Engineer: The target is a secreted protein from Hyphomicrobiales: MKRSAPLLSAAAALLVLGAATARAQAPDLQPRAVVELFTSQGCSSCPPADALFVDLAKQPDIITLTLPVTYWDYLGWKDTLGKDSFAKRQKYYAKARGDGQVYTPQAVINGAAHVVGSDRGEIERASKQPPGGGFVAKLGVKEDSGQLVVTLAPIGDAQERTAGVWVATTTKMVTVPIGRGENQGKTVAYANVVRGMTRIGDWDGRQATLTAPIAVTQGAEVDSYVVLVQAERQGKSGVMPSAVLAAARSPR

The starting binder is: MSIELSEEEVKIIKDMIKIIKRMKERVPEELKENADKGNGGYDQKLIQILLALESMEEELEDLLE

Co-folded model of the target and the binder:
């Protein structure tokens, strides 16, 4: 009588290897869009959008950023995360679009499309079909010997561009108890709160490598960053940001 | 862009800026007075008015540079 070998042990090992292989495929997803949320702690319609962006931040195919504005502070609660520069950025987007549309909660997709920041369906639709057909370059981002190294590879035929390369420093999660105003008594979580934005160079649309001191990725309460390549338009009061041409998360 | 203005035109532009600045002071006063009333839709409209006034002031100030 031949003793049959336990074939069940080999099949179980193959299933375990198959599961590990499936999990390893998720890190290969590249972001397809950048979604910037302009919000305020003083804005009563904003908490649903803030909560939505905590959830959207988990998606690998979009990069989310939260940019609190200061123009609700008149209600007697100063936004503890707000910066005047974020309100100015929102205004520049509206000028670049030519529509004058500035509101909260506002989601801006790839520096161009705008939708109500609590509208998941419209954010997801616009992220999948962004204006201009999406990113026009692939970014490589690495940290090497105290330097941030950014490689820019155009997708398809290189076109002449006037663009800036930016580092947006972030805190991945911030929780705020709101003490006054329309949201008094609420505790709101914010995902990927921008702490600063630093321009590290130009991009003309060609294959390029930029370096910057690693310090541009750092700061108080900063635990992550995003690299943005952003088209620039000449405005009456200076250069205005417009379409996001490429973006990448930090490598860590 | 540089636009040459007469002395009269400069005075008119400065008078318009003064009026806009007074309007910009009154909108925050109304926002503060209504903060306890919980009318977020009205507050959103007042914020939109304030943003429009800021835009108009910028355009007028650009004429004076």
């Amino acid at each position: 009588m031949k003793r049959s070998a336990p074939l069940l042990s080999a099949a179980a090992a193959l299933l375990v290897l198959g599961a590990a292989t499936a999990r390893a495929q998720a890190p290969d997803l590249q972001p397809r869009a950048v979604v910037e949320l302009f919000t305020s702690q003083g804005c009563s319609s904003c908490p649903p959008a803030d909560a939505l962006f905590v959830d959207l931040a988990k998606q690998p195919d979009i990069i989310t950023l939260t940019l609190p504005v200061t123009y609700w502070d008149y209600l007697g609660w100063k936004d503890t995360l707000g910066k005047d520069s974020f309100a100015k950025r929102q205004k520049y987007y509206a000028k670049a679009r030519g529509d004058g549309q500035v509101y909260t909660p506002q989601a801006v997709i790839n520096g161009a499309a705008h939708v109500v920041g609590s509208d998941r369906g419209e954010i997801e639709r616009a992220s999948k079909q962004p204006p201009g057909g999406g990113f026009v370059a692939k970014l490589g981002v690495k940290e090497d010997s105290g330097q941030l190294v950014v490689t820019l590879a155009p997708i398809g035929d290189a076109q002449e561009r006037t663009a800036g390369v930016w580092v947006a420093t972030t805190t991945k999660m911030v929780t705020v108890p709101i003490g006054r105003g329309e949201n008094q008594g609420k505790t709101v979580a914010y995902a990927n709160v921008v702490r600063g934005m630093t321009r590290i160079g130009d991009w003309d649309g060609r294959q390029a490598t930029l370096t910057a001191p690693i310090a541009v990725t750092q700061g108080a309460e900063v635990d992550s960053y995003v690299v943005l390549v952003q088209a620039e338009r000449q405005g009456k009061s200076g250069v205005m940001p417009s379409a996001v041409l490429a973006a990448a998360r930090s490598p860590r | 862009m540089s636009i040459e203005l007469s002395e009269e035109e400069v005075k008119i532009i400065k008078d318009m800026i003064k009026i806009i600045k007074r309007m910009k002071e009154r909108v925050p006063e109304e926002l503060k007075e209504n903060a306890d009333k919980g009318n977020g839709g009205y507050d959103q409209k007042l914020i939109q008015i304030l943003l429009a006034l800021e835009s108009m002031e910028e355009e007028l100030e650009d004429l004076l540079e």

Analyst: Every structure and every effect on binding here is computed, not measured.

Engineer: The first trial is E58P, in binder helix 2, where the glutamate forms salt bridges with target K91 and K95. What happens?

Analyst: The variant is a poorer predicted binder, so the starting design remains the current lead. No reliable placement on the target emerges. Proline lacks a backbone amide hydrogen and probably disrupts the helix, besides removing the charge.

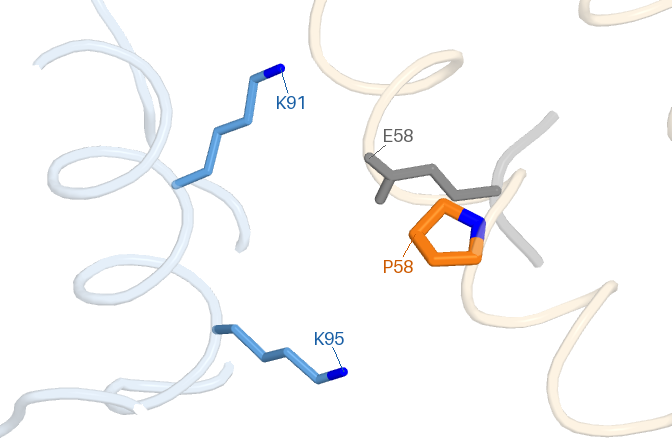
E58P with target K91 and K95, showing the old side chain in gray, the new in orange and target residues in blue. The close-ups each come from a single predicted structure, whose polar contacts are dashed; only those that persist from model to model count as bonds in the text.

Engineer: And G40P? That helix 2 glycine only grazes target S44 and E182.

Analyst: The modelled interface improves, and G40P is kept. P40 rests against target E182, while binder K32 and E58 gain packing against target Y74 and K91, respectively. Proline may steady a flexible stretch in a useful shape.

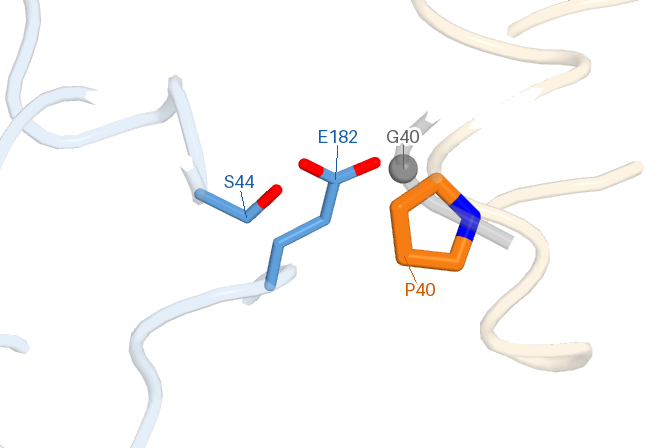
G40P with target S44 and E182.

Engineer: I47W replaces a helix 2 isoleucine lying against target Y71 and W72.

Analyst: It gives a far poorer predicted binder and is dropped. The binding geometry becomes uncertain, perhaps because tryptophan is too bulky to fit beside those rings.

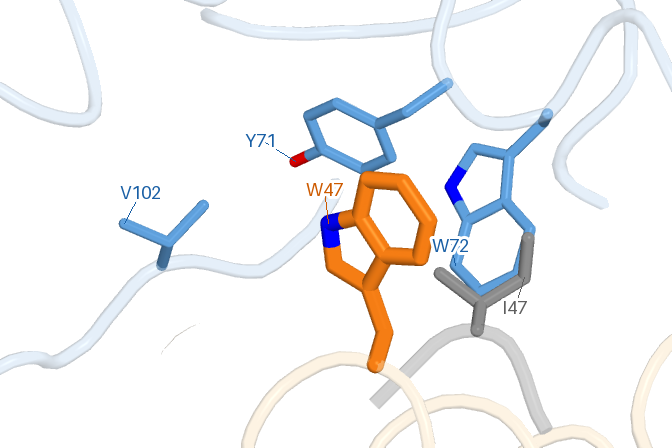
I47W with target Y71, W72 and V102.

Engineer: What about P28I in helix 1, where proline contacts target Y74?

Analyst: This is a better predicted binder and becomes the current lead. I28 still meets Y74, though binder E58 loses its packing against target K91. Isoleucine plausibly suits the helix better while offering the ring a nonpolar surface.

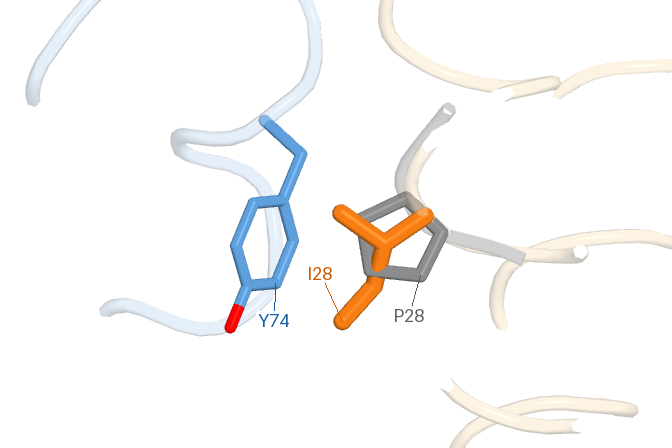
P28I with target Y74.

Engineer: L50F+L51T changes neighbours in helix 2. L50 touches target Y74, and L51 touches target Y71 and V102.

Analyst: The modelled interface deteriorates, so both leucines stay. F50 reaches target Y71 as well as Y74, and T51 keeps its partners while hydrogen bonding to the V102 backbone. However, binder A35 loses target L75. The added contacts may come with a worse nonpolar fit, though neither substitution can be singled out.

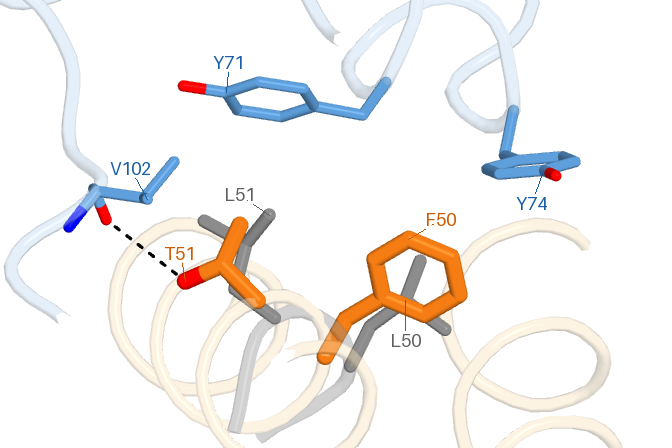
L50F+L51T with target Y71, Y74 and V102.

Engineer: How does K32L+D62E fare? K32 in helix 1 brushes target Y74, while D62 in helix 2 pairs with target K95 and lies against K236.

Analyst: The result is a poorer predicted binder, and neither substitution is kept. L32 and E62 make essentially the same contacts as before, which leaves the decline unexplained.

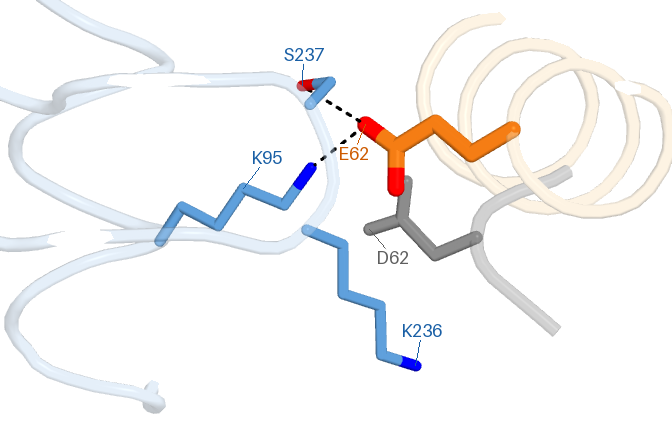
D62E with target K95, K236 and S237.

Engineer: L63V+E65D alters the binder's C-terminal end. L63 has no stable partner, and E65 leans on target K236.

Analyst: The modelled interface is about unchanged, and the current lead stands. Both new residues only skim K236, suggesting that this end contributes little.

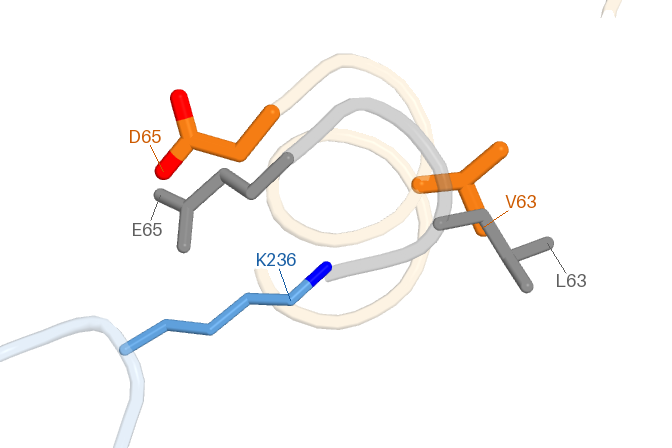
L63V+E65D with target K236.

Engineer: Take P40N+L51V. In the current lead, P40 lightly touches target S44 and E182, and L51 sits against target Y71 and V102.

Analyst: The pair makes a poorer predicted binder and is discarded. N40 contacts E182 and V51 keeps leucine's partners, so no lost contact explains it. Valine may fill the space less well, or asparagine may loosen the backbone.

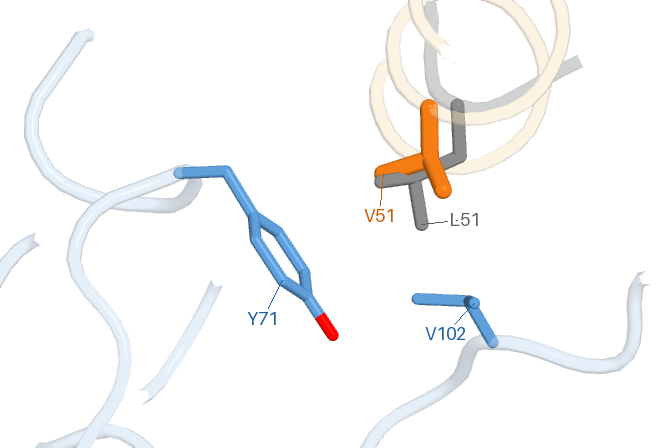
L51V with target Y71 and V102.

Engineer: What of S55R+E58D in helix 2? S55 has no lasting target contact, and E58 forms a salt bridge with target K91.

Analyst: Together they improve the modelled interface, and both carry forward. R55 reaches target G100, while D58 has no steady partner. Arginine's reach may outweigh the lost bridge, but its separate effect is unknown.

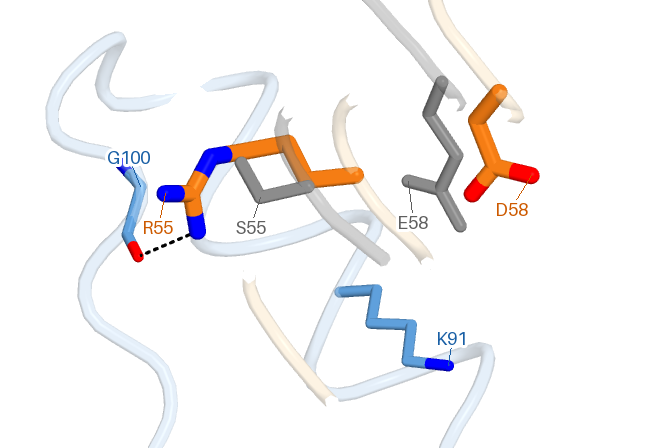
S55R+E58D with target K91 and G100.

Engineer: I28V+E54P involves both helices. I28 contacts target Y74, and E54 has a salt bridge to target K91.

Analyst: The modelled interface deteriorates sharply, and both are rejected. There is no dependable bound arrangement. A proline within helix 2 is the likelier cause, since it could distort the helix and removes the charge, but V28 may contribute.

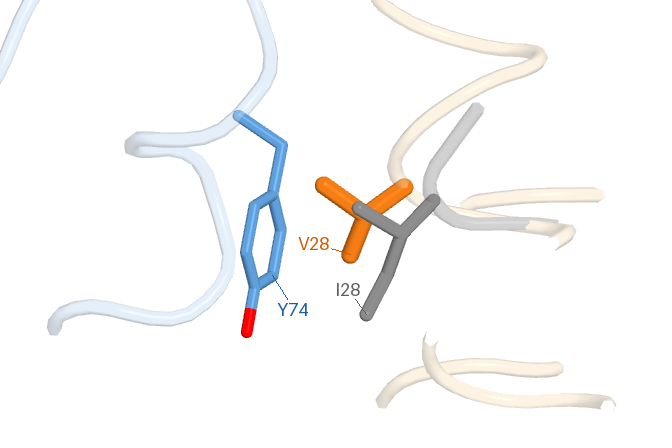
I28V laid onto the earlier design's pose, with target Y74.

Engineer: And L50R alone, replacing the leucine against target Y74?

Analyst: That is a poorer predicted binder, so leucine stays. R50 contacts target Y71 and Y74, but binder L31 loses Y74. Target K91 switches its salt bridge from binder E54 to D58, and binder R55 gains a hydrogen bond to the target D99 backbone. A charged group probably suits this aromatic patch less well than leucine does.

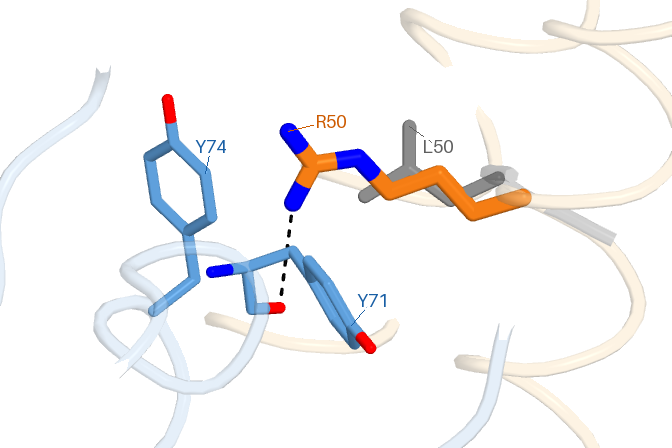
L50R with target Y71 and Y74.

Engineer: P40S+L51Y replaces the proline against target E182 and the leucine against target Y71 and V102.

Analyst: A far poorer predicted binder results, with no trustworthy placement, and the current lead holds. Tyrosine may overcrowd the leucine's space, while serine may give up proline's rigidity.

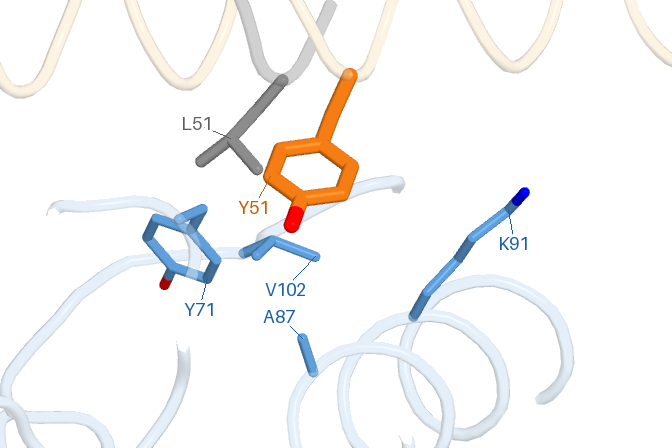
L51Y with target Y71, A87, K91 and V102.

Engineer: What follows from L50P+E65V? L50 meets target Y74, and the terminal E65 now has no consistent partner.

Analyst: The modelled interface deteriorates greatly, so neither is retained. P50 makes no steady contact, and V65 merely grazes target K236 and S237. Binder L31 and A35 lose target L75, and binder D36 loses its salt bridge to target R180, although D58 gains one to target K91. Such scattered changes suggest that proline distorts helix 2 and shifts the binder.

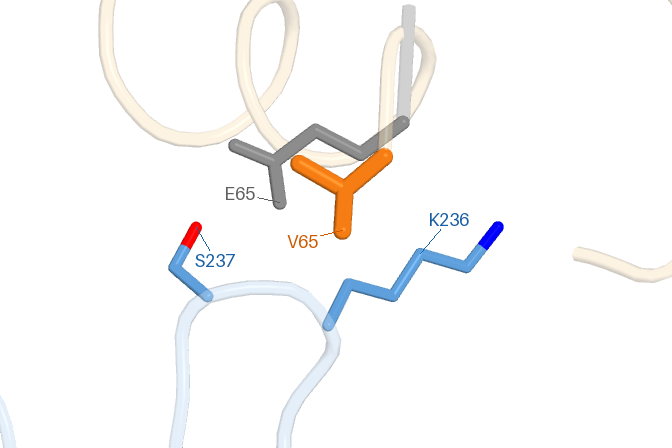
E65V with target K236 and S237.

Engineer: L51V+E65K changes that same free end, along with the leucine touching target Y71 and V102.

Analyst: This variant is a poorer predicted binder and is set aside. V51 keeps those partners, K65 touches target K236 and hydrogen bonds to S237, and binder D58 pairs with target K91. Both variants containing L51V have declined, which hints that valine is too short, though it is never the only change.

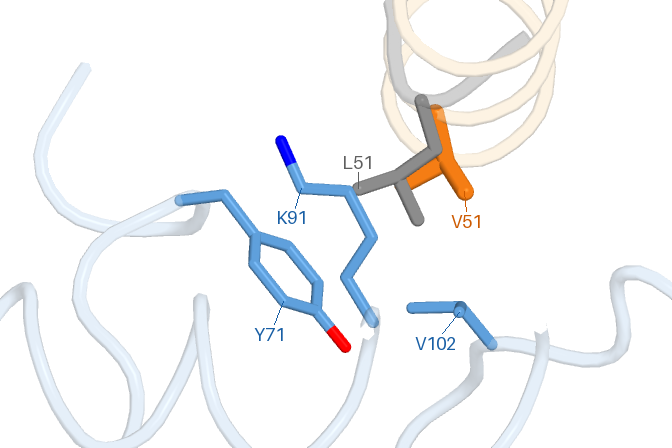
L51V with target Y71, K91 and V102.

Engineer: How about D43T+I47Q in helix 2? D43 touches target L75 and the similarly charged E182, while I47 lies against target Y71 and W72.

Analyst: Here the modelled interface deteriorates severely, and the current lead stays. The binder cannot be placed with confidence. Polar glutamine probably serves the aromatic rings poorly, though threonine's share is unknown.

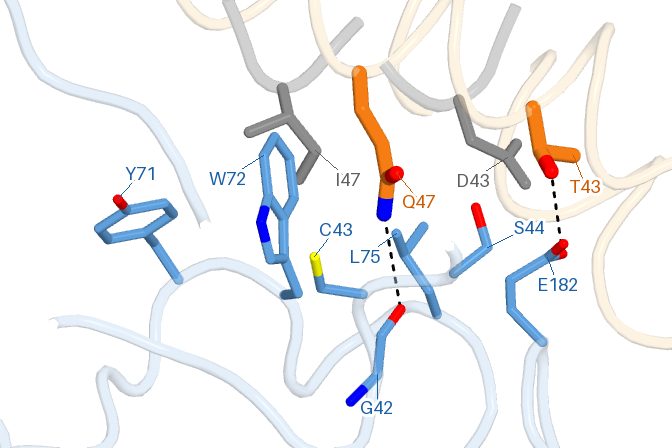
D43T+I47Q with target Y71, W72, L75 and E182.

Engineer: And K32E+D43H? K32 only brushes target Y74, and D43 sits against target L75, close to the negative charge of E182.

Analyst: The modelled interface improves, and both are kept. E32 settles against Y74, while H43 retains aspartate's packing and hydrogen bonds to E182. Trading repulsion for a hydrogen bond is a plausible reason, but either substitution could contribute.

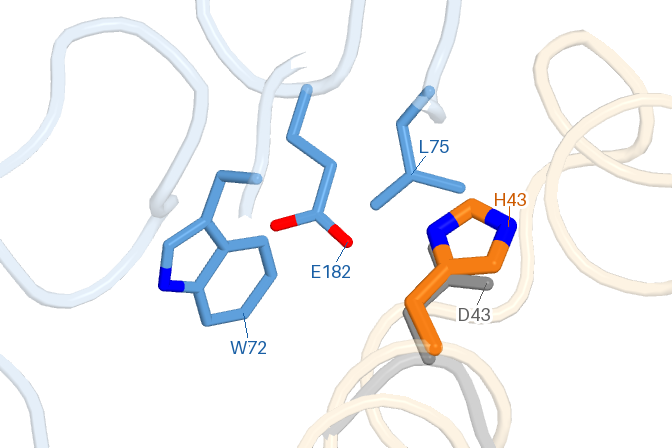
D43H with target W72, L75 and E182.

Engineer: Which design is best overall?

Analyst: The one carrying P28I+K32E+G40P+D43H+S55R+E58D. It is a far better predicted binder than the start, with a confidently modelled interface. Its sequence is: MSIELSEEEVKIIKDMIKIIKRMKERVIEELEENADKGNPGYHQKLIQILLALERMEDELEDLLE

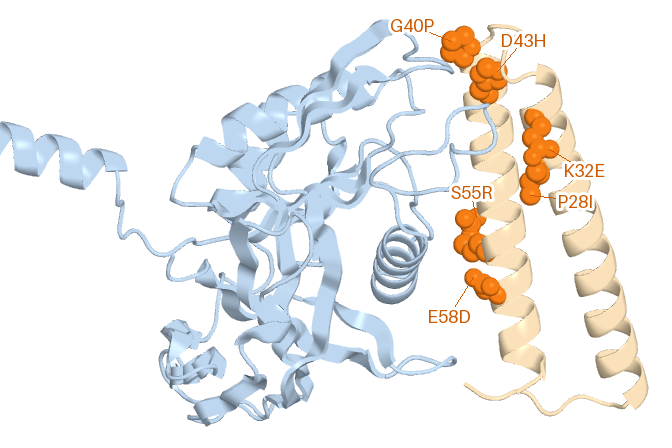
The final complex, with the target in pale blue, the binder in pale orange and side chains that differ from the start as orange spheres.

Engineer: What does this target want from a binder?

Analyst: The predictions favor medium-sized aliphatic side chains against target Y71, W72, Y74, L75 and V102. Binder I28, L31, I47, L50 and L51 supply them, with further packing from E32, A35 and Q44, and a hydrogen bond from Q48 to the target V102 backbone.

Around that core, they favor binder P40 and, seemingly, a hydrogen-bonding partner such as H43 rather than an acid beside target E182. The long binder R55 reaches the target G100 backbone, while acidic binder E54 and D62 pair with target K91 and K95.

They disfavor proline at binder positions 50, 54 and 58, a bulky ring at 47 and arginine at 50. Polar replacements at 47 or 51, rings at 50 or 51 and a shorter side chain at 51 also look unfavorable, although that evidence comes only from paired substitutions.